Substitutions in a nanobody against a SnoaL-like domain-containing protein

The target is a SnoaL-like domain-containing protein from Pseudomonadota.

Target sequence: MTEAANRAVVERYARAWEAGDLAALRACYHPDFTLHYFGDHSLAGDHVGLAAALAALVEVSRRTRRRLVRIIDVMAGPERAAVIAREAFERDGVVAELDRVLVYRIADDLLVECWVHDGDQALVDSFLRD

Starting nanobody, numbered sequentially along its chain: EVQLLESGGGEVQPGGSLRLSCAASGFTFSDYRMSWYRQAPGKQREWVSTIRWDGKIFYAESVKGRFTISRDNAKNTLYLQMSSLRAEDTAVYYCAKQHPSPDLLNLEEYAYWGQGTLVTVKP

All structures and binding effects described here are computed predictions, not experimental measurements.

Q: In trial 1, does Ser101 to Tyr make the starting nanobody a better predicted binder?

A: Yes, it does. In CDR3, Ser101 hydrogen-bonds to the target's Trp17, Arg66 and Glu87 and rests against Arg66 and Arg67. Tyrosine instead lies against Ser61 and Arg62 on a target helix. Binder Pro102 gains target Leu22, while CDR2 loses contacts with target Arg67 and Leu68. Packing a broad ring on the helix apparently outweighs the lost hydrogen bonds. This variant becomes the baseline, the design on which the next trial builds.

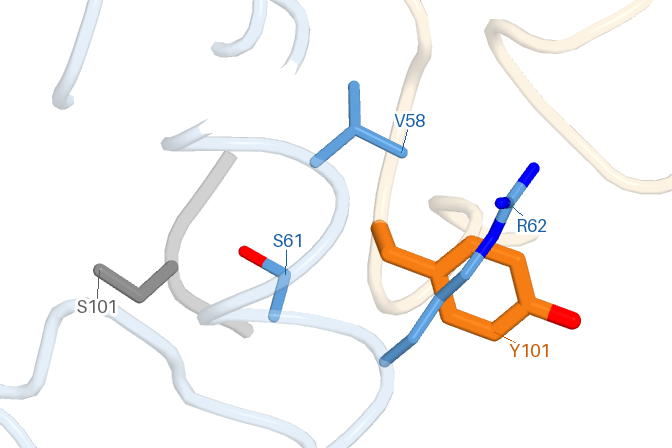
Ser101 to Tyr with the old binder laid onto the new pose, showing the old side chain in gray, the new in orange, and target Val58, Ser61 and Arg62 in blue. Dashes in these pictures mark polar contacts in a single prediction; the description keeps to bonds found in a majority of the models.

Q: If Phe58 to Ile goes into the baseline in trial 2, is the modelled complex more or less stable?

A: Much less stable. Phe58 in CDR2 covers the target's Glu18 and Ala19 at the end of a helix. With isoleucine, the binder cannot be placed reliably, so there are no new contacts to compare. A branched side chain may be a poor replacement for a flat ring here.

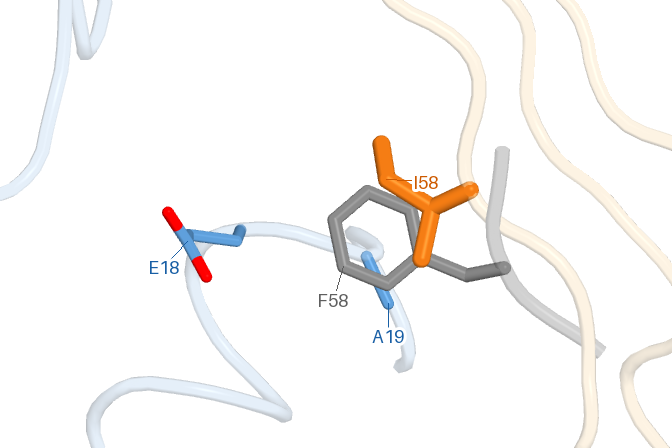
Phe58 to Ile beside target Glu18 and Ala19.

Q: Is the Thr50 to Leu variant of trial 3 predicted to be the better binder?

A: No, it is predicted to be far worse. Thr50 in CDR2 sits against target Ala19 and hydrogen-bonds to its backbone. The leucine variant has no dependable bound arrangement. Leucine is larger and lacks the hydroxyl, and either difference could be responsible.

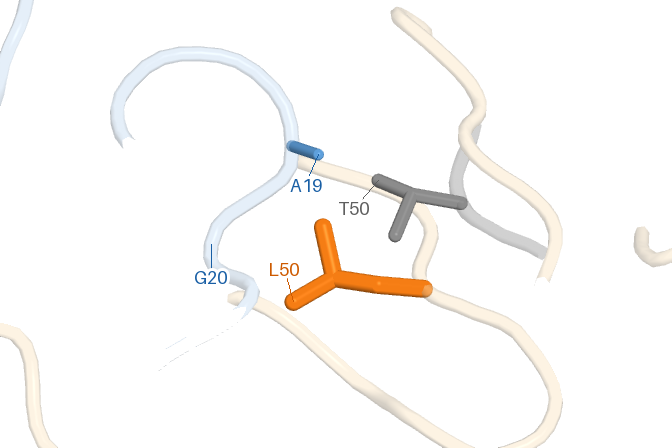
Thr50 to Leu beside target Ala19 and Gly20.

Q: Does Arg33 to Tyr, in trial 4, improve predicted binding?

A: No, it is about the same. Arg33 in CDR1 hydrogen-bonds to the backbone of target Trp17 and Glu18, whereas tyrosine leans on Gly20. Elsewhere, binder Arg52 and Leu104 gain hydrogen bonds to target Leu68 and Arg26, respectively, and binder Trp53 loses touch with Leu68. Gains and losses seem to cancel, and the baseline keeps Arg33.

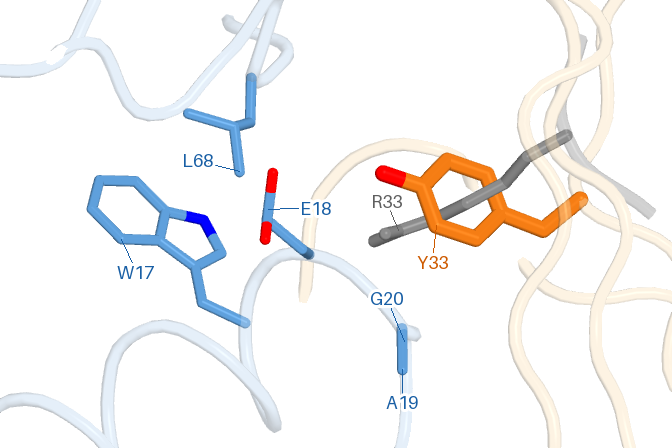
Arg33 to Tyr with target Trp17, Glu18, Ala19, Gly20 and Leu68.

Q: With Phe29 to Val in trial 5, is the complex expected to be more or less stable?

A: More stable. Neither side chain at this CDR1 position makes a lasting target contact, but other binder residues change theirs. The Asp31 backbone gains a hydrogen bond to target Arg67, Trp53 settles against that same arginine, and Arg52 bonds to the backbone of target Leu68. Binder Arg33 loses its bond to target Glu18. The smaller residue may act indirectly, by altering how the loops sit. Val29 joins the baseline.

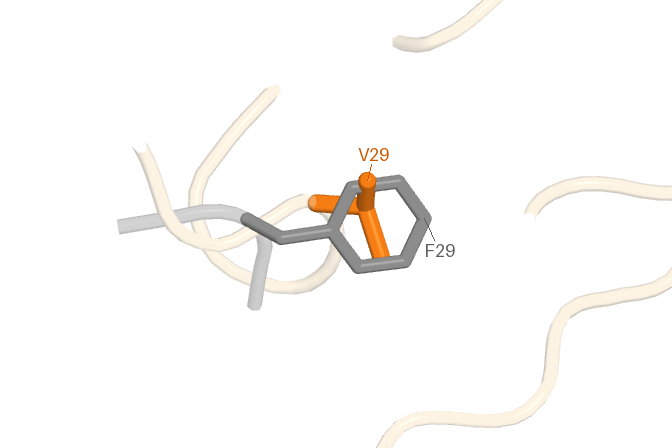
Phe29 to Val with the old binder laid onto the new pose and no target residue near enough to draw.

Q: Is the Arg52 to His variant of trial 6 predicted to bind better?

A: No, far worse. Arg52 in CDR2 hydrogen-bonds to the backbone of Leu68 and Val69 on a target strand. Histidine bonds to the backbone of target Glu18 instead, and the bond from binder Asp31 to target Arg67 disappears. Histidine probably lacks the reach and the donor groups to hold the strand.

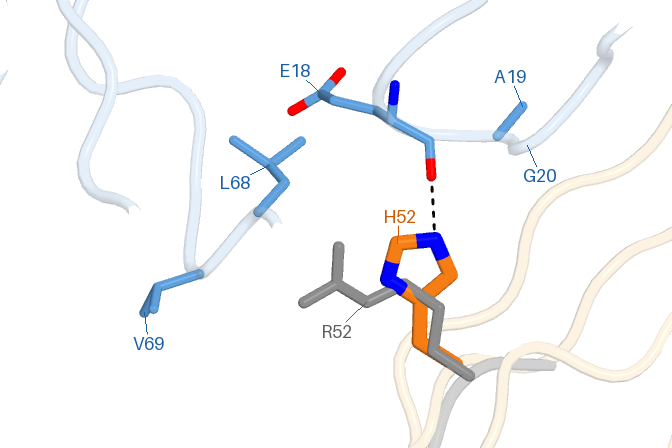
Arg52 to His with target Glu18, Ala19, Gly20, Leu68 and Val69.

Q: In trial 7, does Tyr101 to Phe make a better binder in the prediction?

A: No, it makes little difference. Phenylalanine keeps the packing against target Ser61 and Arg62 and also reaches Arg65. This suggests that the ring does the work and the hydroxyl is dispensable. The baseline retains Tyr101.

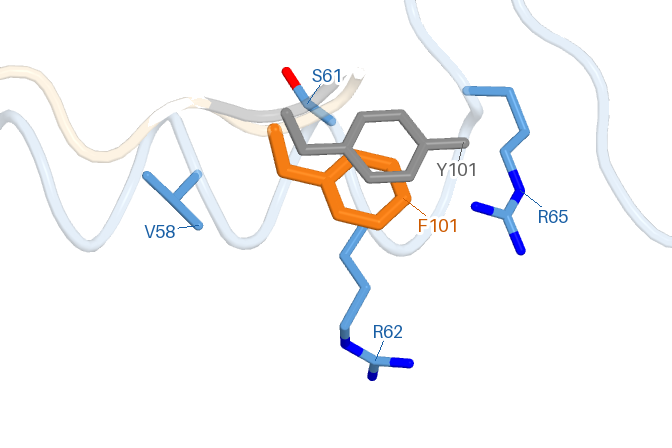
Tyr101 to Phe beside target Val58, Ser61, Arg62 and Arg65.

Q: If trial 8 puts Arg52 to Tyr into the binder, is the computed complex more or less stable?

A: Far less stable. Like histidine, tyrosine trades the backbone bonds to target Leu68 and Val69 for the backbone of Glu18. Binder Asp31 again loses target Arg67, and binder Thr50 no longer nestles against target Ala19. Both rings give up the strand, which points to a need for arginine's flexible chain and hydrogen-bonding tip.

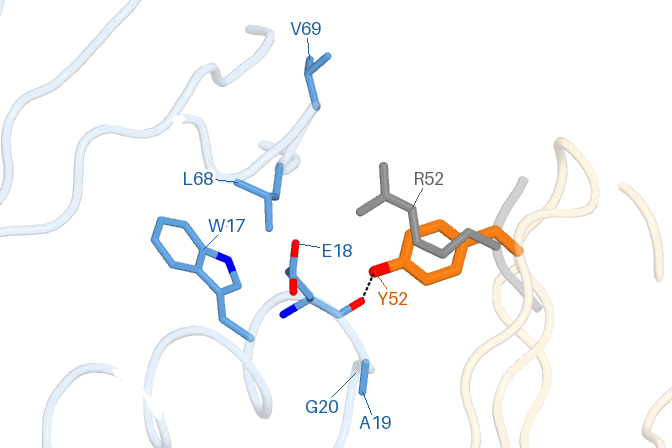
Arg52 to Tyr with target Trp17, Glu18, Ala19, Gly20, Leu68 and Val69.

Q: Is the Tyr101 to Ser variant of trial 9 predicted to be the better binder?

A: No, it is predicted to be much worse. The binder shifts, and residue 101 leaves target Ser61 and Arg62 for Arg66 and Arg67. Among other gains, binder Asp103 forms a salt bridge with target Arg66, but binder Leu104 comes away from target Leu22, Leu25 and Arg26. A ring at 101 seems to help seat this hydrophobic part of CDR3.

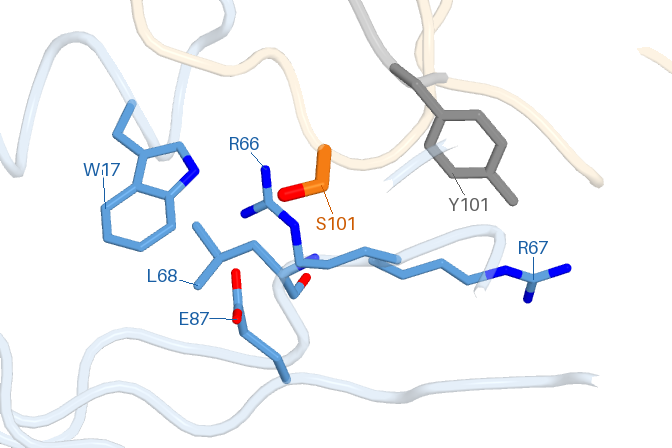
Tyr101 to Ser with the old binder laid onto the new pose, near target Trp17, Arg66, Arg67, Leu68 and Glu87.

Q: Does Trp53 to Arg, in trial 10, strengthen predicted binding?

A: No, it weakens it greatly. Trp53 in CDR2 lies against target Arg67, and the arginine variant finds no trustworthy position on the target. An aromatic face suits an arginine neighbour, whereas another positive charge could repel it.

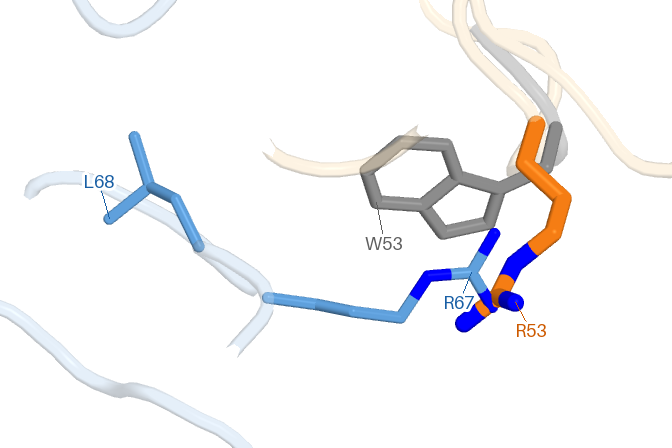
Trp53 to Arg with the variant laid onto the earlier design's pose, beside target Arg67 and Leu68.

Q: With Pro102 to Met in trial 11, is the modelled complex more or less stable?

A: Much less stable. Both residues touch target Leu22 from CDR3. The loop gains contacts with target Leu22, Ala55 and Val58, but binder Asp31, Gln98 and Tyr101 lose target Arg67, Leu22 and Arg62, respectively. This exchange does not clearly explain so large a drop. Proline's rigidity may be what keeps the loop in shape.

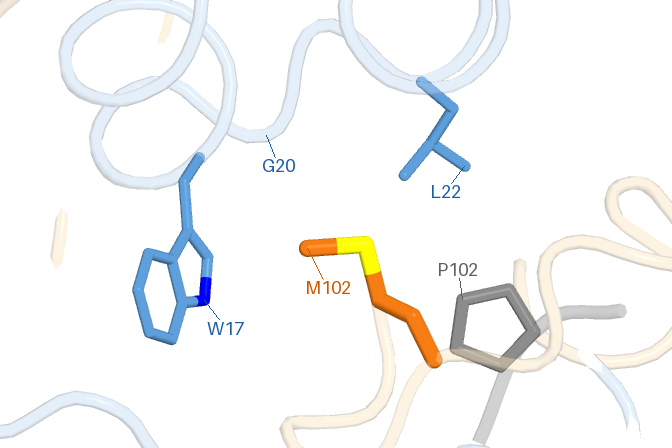
Pro102 to Met beside target Trp17, Gly20 and Leu22.

Q: Is the Arg33 to Leu variant of trial 12 predicted to bind better?

A: No, it is predicted to be comparable. In the current baseline, Arg33 rests on target Gly20, while leucine only grazes Ala19. CDR3 picks up some contacts and drops others, and binder Asp31 loses its bond to target Arg67. Together with the tyrosine result, this suggests a tolerant position. Arg33 stays.

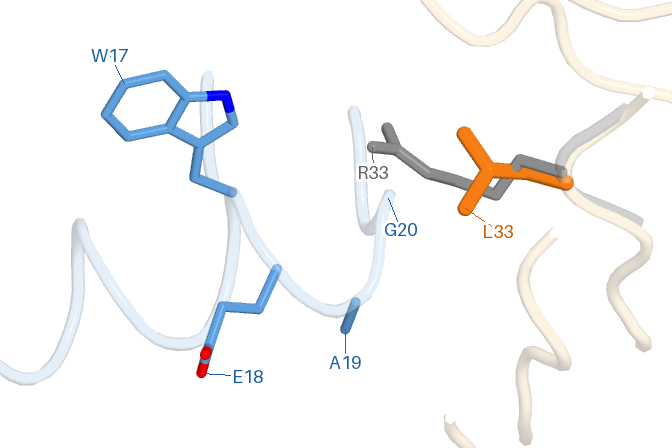
Arg33 to Leu beside target Trp17, Glu18, Ala19 and Gly20.

Q: In trial 13, does Asp54 to Asn make the nanobody a better predicted binder?

A: No, a worse one. Asp54 in CDR2 just brushes target Val69, and asparagine has no persistent contact. Binder Arg52 gains a bond to the backbone of target Glu18, while binder Asp31, Pro102 and Leu105 lose target Arg67, Leu22 and Arg26, respectively. The negative charge might help orient nearby side chains, though the contacts do not establish this.

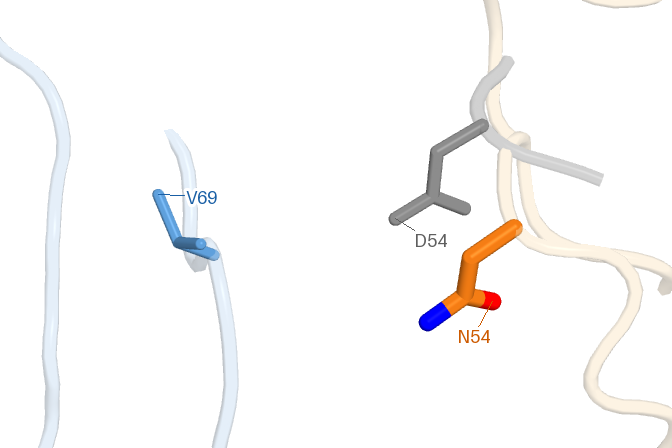
Asp54 to Asn beside target Val69.

Q: If Thr50 to Met goes into the binder in trial 14, is the complex expected to be more or less stable?

A: Far less stable. Threonine offers close packing and a backbone hydrogen bond at target Ala19, and with methionine the binder's placement becomes uncertain. As with leucine, a longer side chain without a hydroxyl appears not to suit this spot.

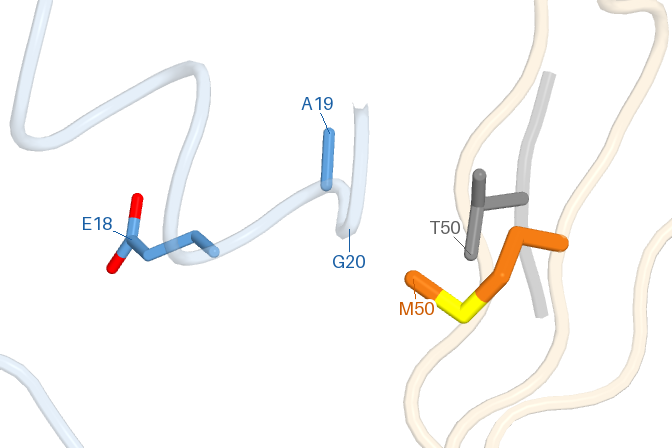
Thr50 to Met beside target Glu18, Ala19 and Gly20.

Q: Is the Glu109 to Asp variant of trial 15 predicted to be the better binder?

A: Yes, it is predicted to be better. The substitution shortens a CDR3 side chain while keeping its charge. Neither residue engages the target consistently, so the contacts do not explain the gain. Asp109 enters the baseline.

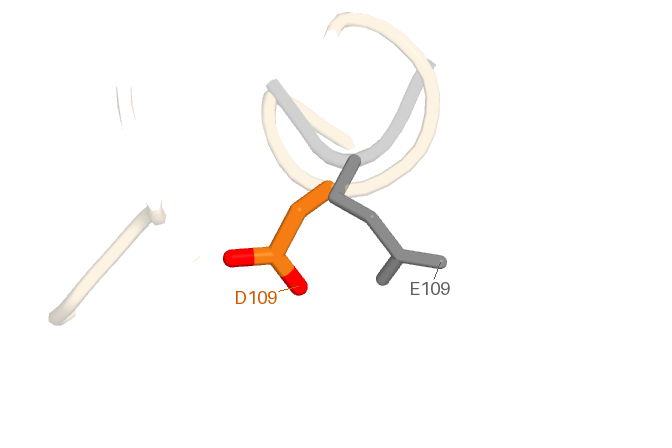
Glu109 to Asp, with no target residue near enough to draw.

Q: Does Phe58 to His, in trial 16, improve predicted binding?

A: No, it makes it worse. Histidine still covers target Glu18 and Ala19 and even adds a hydrogen bond to the Glu18 backbone. Burying a more polar ring may cost more than that bond returns. The drop is smaller than the one seen with isoleucine, consistent with a preference for a flat ring. Phe58 stays.

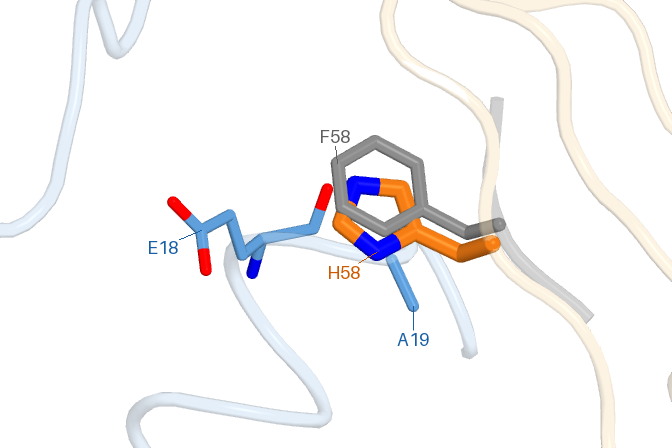
Phe58 to His beside target Glu18 and Ala19.

The best design overall is the baseline from trial 15. It carries Phe29 to Val, Ser101 to Tyr and Glu109 to Asp, and is predicted to bind far better than the start, with moderate confidence in the modelled interface.

Final sequence: EVQLLESGGGEVQPGGSLRLSCAASGFTVSDYRMSWYRQAPGKQREWVSTIRWDGKIFYAESVKGRFTISRDNAKNTLYLQMSSLRAEDTAVYYCAKQHPYPDLLNLEDYAYWGQGTLVTVKP

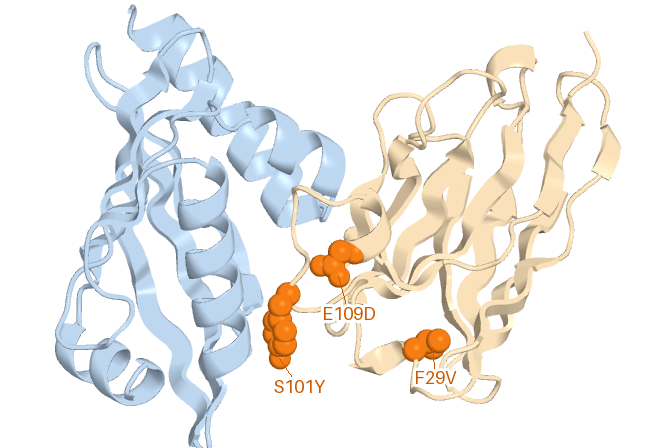
The whole final complex, with the target in pale blue, the binder in pale orange and the side chains that differ from the start as orange spheres.

Against this target, the predictions favor a binder whose CDR2 holds both the helix end at target Glu18 and Ala19 and the strand from Arg67 to Val69. For the helix end, that means a small, hydrogen-bonding threonine at binder position 50 and a nonpolar ring at 58. For the strand, it means arginine at 52 to reach the backbone and tryptophan at 53 to lie against target Arg67.

In CDR3, they favor tyrosine or phenylalanine at 101, facing target Ser61 and Arg62, followed by proline at 102. Binder Leu104 and Leu105 cover a largely hydrophobic patch that includes target Leu22, Leu25, Leu50 and Leu54, although no trial tests replacing them. Binder Val29 and Asp109 help without steady target contact, and position 33 accepts arginine, tyrosine or leucine.

The binder substitutions to avoid, by these predictions, are larger hydrophobic residues at 50, rings at 52, arginine at 53, asparagine at 54, isoleucine or histidine at 58, serine at 101 and methionine at 102.